Designing an antibody Fv against a bacterial FeoC domain protein

How does an antibody grip a patch crowded with positive charge? On this target, a bacterial transcriptional regulator HTH-type FeoC domain-containing protein, flexible lysines and arginines share a helix, a strand and nearby loops with a histidine and a few hydrophobic side chains. A binder must repay the cost of stripping water from those charges.

Target sequence: MILTDIQVYLEKCGKISLAELALHFQMDANAMRPLLKRLIHKGRIRLMTGEKCTNCCNCASEMIEFYEWVGLSHS

Starting design: VH: EVQLVESGGGLVQPGGSLRLSCAASGFTFSNYAMNWVRQAPGKGLEWVSWISKFSESIFYADSVKGRFTISRDNAKNSLSLQMNSLRDEDTAVYYCARQAQPQNTGAMDVWGQGTTVTVSS VL: DIQMTQSPSSVSASVGDRVTITCRASQGISSDVAWYQQKPGKAPKFLIYAASNLASGVPSRFSGSGSGTDFTLTISSLQPEDFATYYCLQESDPHKTFGGGTKVEIK

Here is the predicted structure of the unmutated complex.
Amino acid sequence: MILTDIQVYLEKCGKISLAELALHFQMDANAMRPLLKRLIHKGRIRLMTGEKCTNCCNCASEMIEFYEWVGLSHS
Amino acid sequence: EVQLVESGGGLVQPGGSLRLSCAASGFTFSNYAMNWVRQAPGKGLEWVSWISKFSESIFYADSVKGRFTISRDNAKNSLSLQMNSLRDEDTAVYYCARQAQPQNTGAMDVWGQGTTVTVSS
Amino acid sequence: DIQMTQSPSSVSASVGDRVTITCRASQGISSDVAWYQQKPGKAPKFLIYAASNLASGVPSRFSGSGSGTDFTLTISSLQPEDFATYYCLQESDPHKTFGGGTKVEIK
């Protein structure tokens, strides 16, 4: 399941930009946003609007939309 | 002991504004996403809005987008709904509802008793 | 938005009857369904989450099932306190939507 794969990858990365997620999954960023909103709504990730990502998995550039695993222990 | 108490309902003319408040107690408010849900007289439940733990993400039903603003103050354990440009169809009981844990569900486990908003024609 | 079509809109039943309420989602929502009970003048009461898990304190006569688009709430033996209106909720999408409700009435 693509949503499960995205969740697993975000958990691994801790923090990652929308651009890097889109690149990794070979998806259009706009197609990815609805999937990320479901994870936000479920409380597994949060949106971070930040200029710089530190300690991010594959932090090539930036910028505008970062997602952080705030996840839940699987319980 | 876990409790949500809504306030601020009342009678308002179409086009008017009203601010609802929800006071939370008996739990760590900042650990929970929060919802507003409404119910028109004799009708079913309608979800209105959702706010994440620290206000970083917010969602609205299409029927209220642009007119209503959800907010929270974690220091005061309070949730708010600012309602502008009110219409007759906004007449309802408004419930404050806590999103359940574990975070694998978007369901709402604790509800207040509601506050009534009446928009008179 | 995902539509939840709840049926029947009402049911007349006697104490001890088995009552089944259904919800159909307009698209697949996995098991992201909750069920609520509401009595007149009261706030909804949380019954079931994730289609089949009973909330704390809910009697075992309540059960939920389903996955994908078709979901059911079953009351195995109706009790006097179960006369109420029941709602399903999809919580797969952030724009949560409720079913239209099912009123369970005494026959």
């Amino acid at each position: 399941m693509i949503l499960t794969d995205i969740q697993v990858y975000l958990e691994k990365c801790g923090k990652i930009s929308l651009a890097e997620l889109a690149l990794h999954f070979q998806m259009d960023a706009n197609a990815m946003r609805p999937l990320l909103k479901r994870l936000i709504h479920k409380g597994r990730i949060r949106l971070m609007t930040g200029e710089k990502c530190t300690n991010c998995c594959n932090c090539a550039s930036e910028m505008i939309e970062f997602y952080e695993w705030v996840g839940l222990s699987h319980s | 002991e876990v409790q949500l108490v809504e306030s601020g309902g009342g009678l308002v003319q179409p086009g008017g504004s009203l601010r609802l408040s929800c006071a939370a107690s008996g739990f760590t408010f900042s650990n929970y996403a929060m919802n507003w849900v409404r119910q028109a007289p004799g009708k079913g439940l309608e979800w209105v809005s959702w706010i994440s733990k620290f206000s970083e993400s917010i969602f609205y039903a299409d029927s209220v987008k642009g007119r209503f603003t959800i907010s929270r103050d974690n220091a005061k354990n309070s949730l708010s709904l600012q309602m502008n440009s009110l219409r007759d169809e906004d007449t309802a009981v408004y419930y404050c509802a806590r999103q359940a844990q574990p975070q694998n569900t978007g369901a709402m486990d604790v509800w207040g008793q509601g506050t009534t908003v009446t928009v008179s024609s | 938005d995902i539509q939840m079509t709840q049926s029947p809109s009402s049911v007349s039943a006697s104490v001890g009857d088995r009552v089944t309420i259904t919800c159909r989602a307009s698209q697949g929502i996995s098991s992201d369904v909750a069920w609520y009970q509401q009595k007149p003048g009261k706030a909804p009461k949380f019954l079931i989450y994730a289609a089949s898990n009973l909330a704390s304190g809910v009697p075992s006569r309540f059960s939920g099932s389903g996955s994908g688009t078709d979901f059911t709430l079953t009351i195995s033996s109706l009790q006097p306190e179960d006369f109420a209106t029941y709602y399903c909720l999809q919580e797969s999408d952030p724009h949560k939507t409720f079913g239209g409700g099912t009123k369970v009435e005494i026959k």

All structures and binding effects here are computed, and would need confirming by experiment. Numbering is sequential along each chain. Binder residues are marked VH or VL, and unmarked residues belong to the target.

(1) What happens if the starting design takes VH Phe59Tyr and VL Glu91Asp? Prediction: computed binding goes down sharply. VH Phe59, in CDR-H2, originally rests against Lys37, Ile40 and His41, while VL Glu91, in CDR-L3, forms a salt bridge with Lys42. One mutation adds a hydroxyl and the other shortens an acid, but no reliable bound structure emerges to show which matters. The start remains the working design.

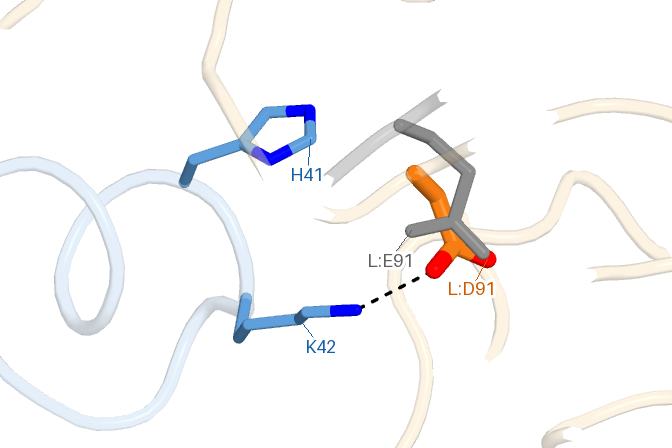
VL Glu91Asp beside His41 and Lys42, with the old side chain gray, the new one orange and target residues blue. These views use one predicted model apiece and draw its polar contacts as dashes; the discussion ignores those that don't recur across predictions.

(2) What about VH Thr105Val with VL Ser92Arg? Prediction: the pair is strongly disfavored by the calculation. VH Thr105, in CDR-H3, only grazes Lys42, and VL Ser92 grazes Arg38 and His41. The variant cannot be placed with confidence, so repulsion between the new arginine and Arg38 is only a plausible explanation.

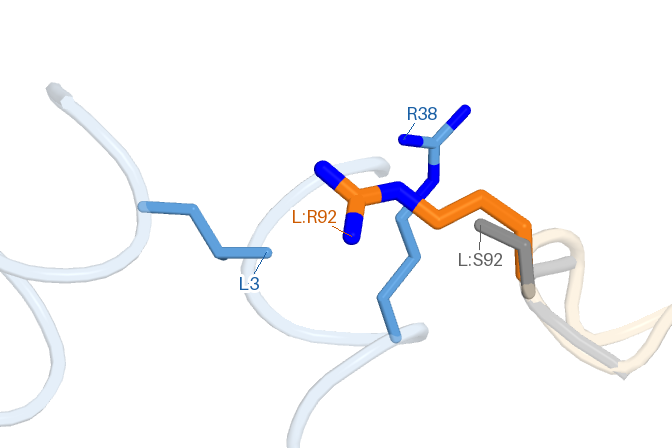
VL Ser92Arg near target Leu3 and Arg38, with the variant laid onto the earlier design's pose.

(3) How does VL Glu91Asp/Lys96Glu fare? Prediction: it is expected to be a much stronger binder, and becomes the working design. VL Asp91 keeps the salt bridge to Lys42 and adds a backbone hydrogen bond to it. VL Glu96, like the lysine before it, lies against His41 and hydrogen-bonds to it. Reversing a positive charge probably suits this basic surface, although the two mutations are not tested separately.

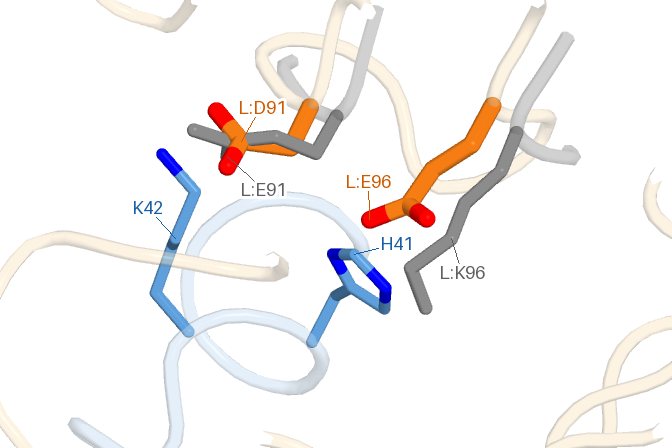
VL Glu91Asp/Lys96Glu with target His41 and Lys42.

(4) What does an aromatic ring do here, in VL Glu96Tyr? Prediction: this design underperforms in silico by a wide margin. Tyrosine retains both the hydrogen bond and the packing with His41, so the contacts do not explain the loss. A preference for negative charge would fit the results with lysine, glutamate and tyrosine alike. VL Glu96 stays.

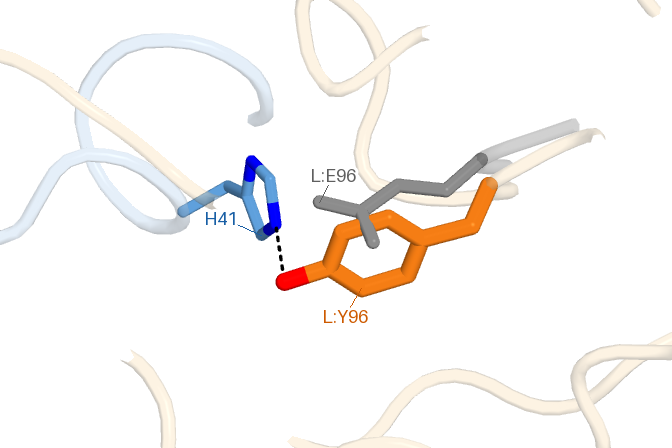
VL Glu96Tyr beside target His41.

(5) Suppose one acid is added and another removed, with VH Ser57Asp and VL Asp32Asn? Prediction: a weaker binder is expected, and neither mutation is kept. VH Ser57 skims Ile40 and Leu47, whereas aspartate packs against Ile40 and hydrogen-bonds to the Leu47 backbone. VH Phe59 gains packing too. However, CDR-L1 trades its salt bridge to Lys42 for a hydrogen bond, and VH Asn104 loses its hydrogen bond to Arg44. These losses may outweigh the gains.

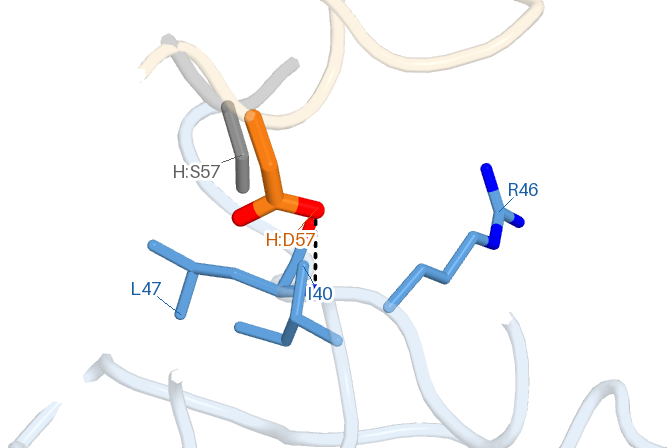
VH Ser57Asp among target Ile40, Arg46 and Leu47.

(6) Where do VH Gln103Leu and VL Ser92Tyr lead? Prediction: computed binding goes up, and both enter the working design. VH Gln103 has faint contact with Lys42, Arg44 and Leu72, and leucine finds no lasting partner. VL Tyr92 turns a glancing touch on Arg38 into packing and two hydrogen bonds, one involving backbone. A polar ring suits arginine's flat charged group, which may contribute, though the gain belongs to the pair.

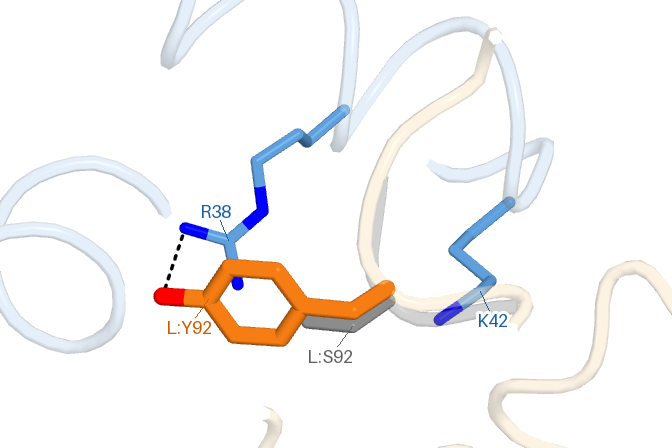
VL Ser92Tyr with target Arg38 and Lys42.

(7) What follows from VH Leu103Lys and VL Asp91Trp? Prediction: the combination is predicted to be severely damaging. VH Leu103 has no stable contact to lose, but VL Asp91 has its backbone hydrogen bond to Lys42. No trustworthy complex results. Tryptophan's bulk, or a more positive binder facing a positive target, could be responsible.

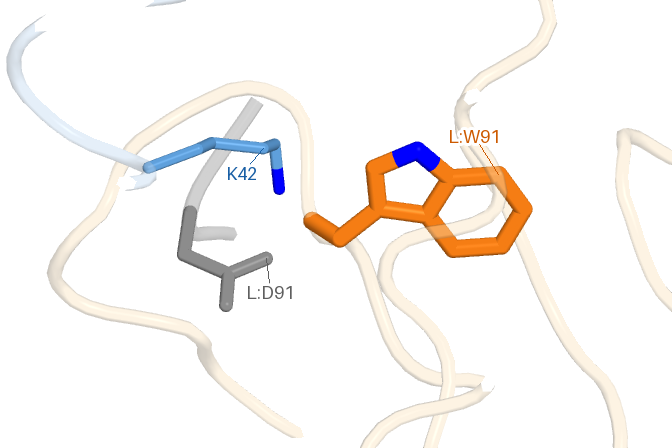
VL Asp91Trp beside target Lys42.

(8) And VH Phe59Leu/Gly106Asp? Prediction: the calculation heavily disfavors it. Beforehand, VH Phe59 leans on Lys37, and VH Gly106 lies just within reach of His41 and Lys42. The new binding arrangement is uncertain. Losing the ring may cost packing, or aspartate may be too large or too polar for the space beside glycine.

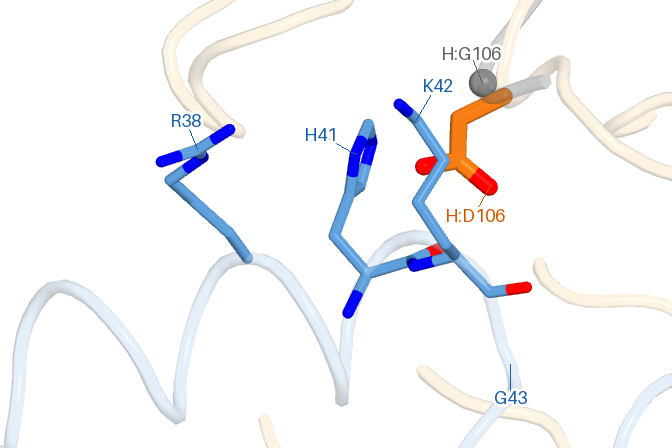
VH Gly106Asp near target Arg38, His41, Lys42 and Gly43, with the variant laid onto the earlier design's pose.

(9) How does CDR-H2 respond to VH Glu56Ser/Phe59Tyr? Prediction: this is expected to be a far weaker binder. The mutations alter the residues lying against Arg46 and Lys37, respectively, and leave no dependable model of the complex. Both designs containing VH Tyr59 fare poorly, but each carries a second mutation.

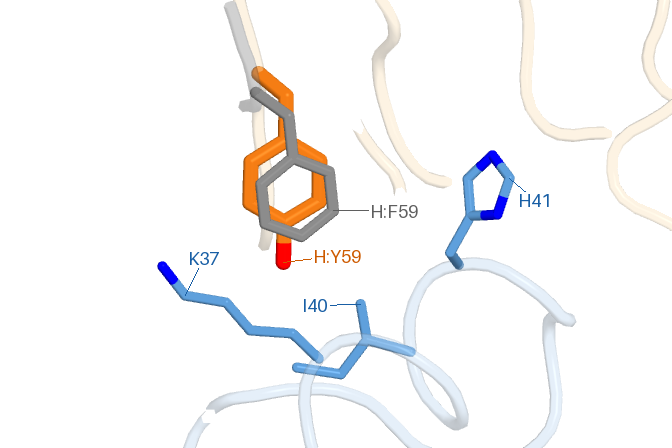
VH Phe59Tyr with target Lys37, Ile40 and His41.

(10) What if VH Glu56Ser is paired with VL Asp93Thr? Prediction: computed binding drops steeply, leaving design 6 as the working design. VH Ser56 only brushes Arg46 and Leu47, where glutamate packs against Arg46. VL Asp93 lightly touches Arg38, and threonine makes similarly faint contact with Arg38 and His41. Removing two acids near arginines probably sacrifices electrostatic attraction.

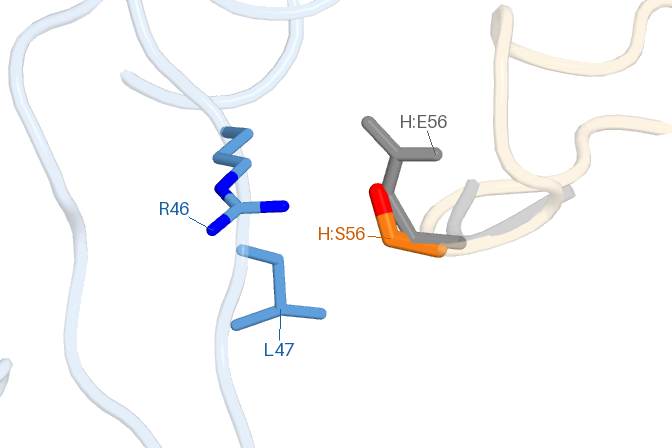
VH Glu56Ser beside target Arg46 and Leu47.

(11) What does one methyl group do, in VH Gly106Ala? Prediction: the mutation is favored by the calculation and is carried forward. Alanine settles against His41 and Lys42, which glycine hardly reaches. Nearby, VH Leu103 gains packing with Gly43 and Gly71 and a backbone hydrogen bond to Arg44. The methyl seems to fill a small gap and may steady CDR-H3.

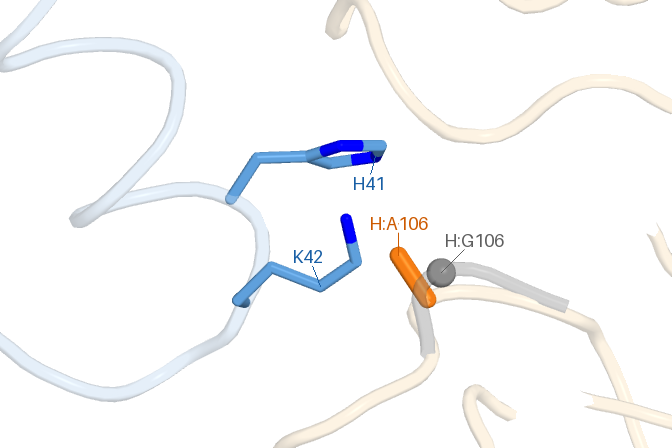
VH Gly106Ala with target His41 and Lys42.

(12) How do the aliphatic replacements VH Glu56Leu and VL Tyr92Val compare? Prediction: they greatly underperform in silico. Leucine merely skims Arg46 and Leu47, and valine gives up tyrosine's hydrogen bonds and packing with Arg38. VH Leu103 loses its bond to Arg44, and VH Ala106 its packing with Lys42. Salt bridges gained from VL Asp91 to Lys42 and VL Asp93 to Arg38 apparently cannot compensate.

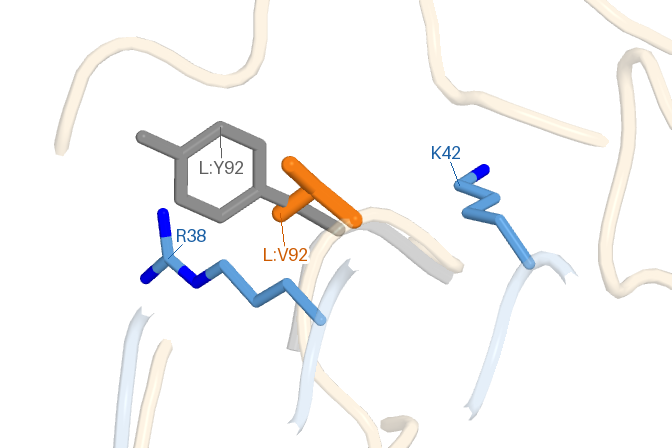
VL Tyr92Val with target Arg38 and Lys42.

(13) What of VH Glu56Thr and VL Tyr92Pro, at the same positions? Prediction: a much weaker binder is expected. The side chains that engage Arg46 and Arg38 are both replaced, and the variant has no well-defined placement. Proline also removes a backbone hydrogen-bond donor and could distort CDR-L3.

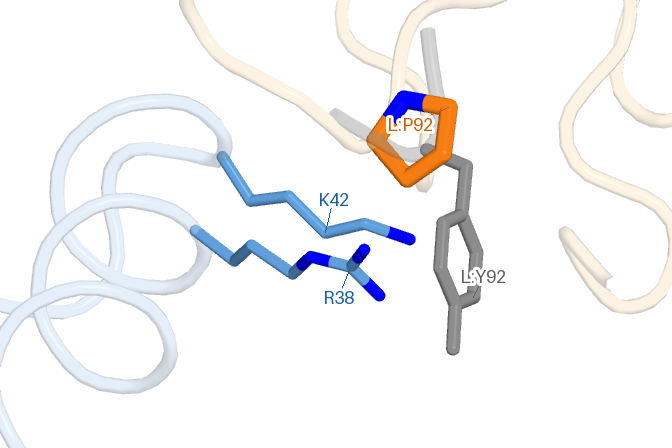
VL Tyr92Pro near target Arg38 and Lys42.

(14) What is the effect of VH Gln99Tyr alone? Prediction: computed binding goes down. Glutamine hydrogen-bonds to the His41 backbone, while tyrosine packs against His41 and makes its own hydrogen bond. VH Gln101 now reaches that backbone and Lys42, and VL Asp91 gains a salt bridge to Lys42. Yet VH Leu103 loses its packing with Gly43 and Gly71, and VH Ala106 with His41, suggesting that the ring disturbs the loop's fit.

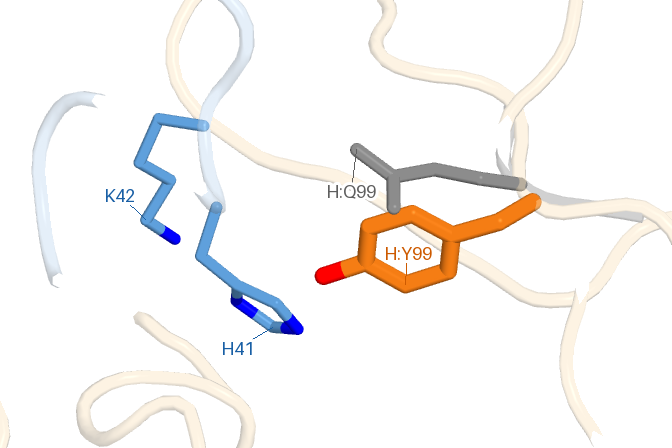
VH Gln99Tyr with target His41 and Lys42.

(15) What comes of VH Asn31Arg/Glu56Ser? Prediction: the pair is predicted to be damaging and is set aside. In CDR-H1, neither asparagine nor arginine holds the target steadily. Serine again loosens the contact with Arg46, and VH Leu103 loses its hold on Gly43, Arg44 and Gly71, although VH Asn104 gains a hydrogen bond to Arg44. The more positive net charge may also hurt.

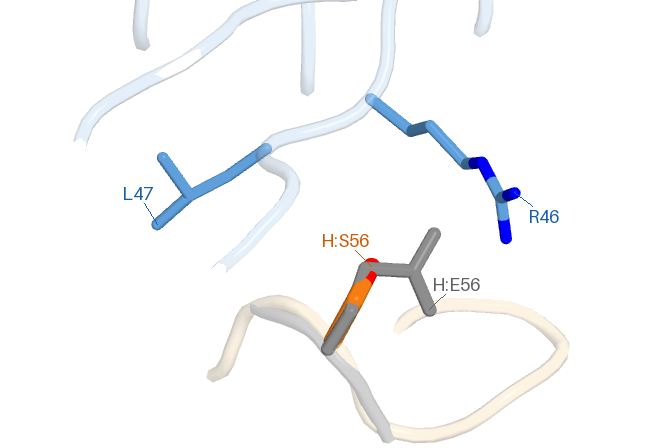
VH Glu56Ser near target Arg46 and Leu47.

The best overall is design 11, expected to be a far stronger binder than the start. It carries VH Gln103Leu/Gly106Ala and VL Glu91Asp/Ser92Tyr/Lys96Glu, and its interface is modelled with confidence.

Final design: VH: EVQLVESGGGLVQPGGSLRLSCAASGFTFSNYAMNWVRQAPGKGLEWVSWISKFSESIFYADSVKGRFTISRDNAKNSLSLQMNSLRDEDTAVYYCARQAQPLNTAAMDVWGQGTTVTVSS VL: DIQMTQSPSSVSASVGDRVTITCRASQGISSDVAWYQQKPGKAPKFLIYAASNLASGVPSRFSGSGSGTDFTLTISSLQPEDFATYYCLQDYDPHETFGGGTKVEIK

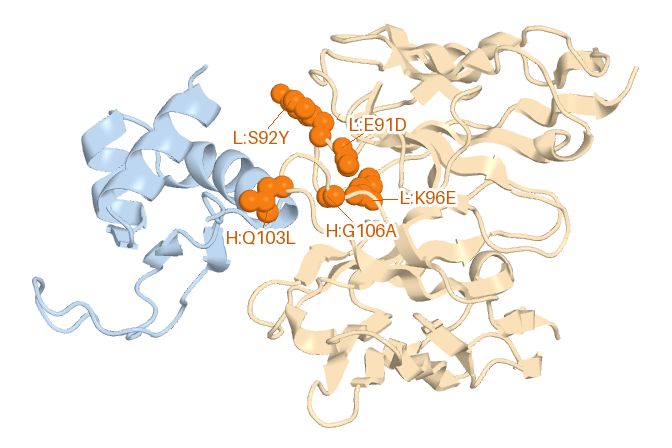
The whole final complex, with the target pale blue, the binder pale orange and side chains that differ from the start as orange spheres.

So what does this target want? The predictions favor acids facing its basic surface: VL Asp32 and VL Asp91 at Lys42, VL Glu96 at His41, and VH Glu56 at Arg46. They also favor close packing along the helix, with a small VH Ala106 against His41 and Lys42 and a polar aromatic VL Tyr92 against Arg38. VH Trp50, VH Phe59 and VL Pro94 cover the helix as well, while VH Gln99 bonds to its backbone and VH Leu103 meets the neighboring loops.

The calculations disfavor tyrosine at VL 96 or VH 99, each tested alone. Designs that remove interface acids, add positive charges, or replace VH Phe59 or VL Tyr92 are also disfavored, though that evidence comes from paired mutations.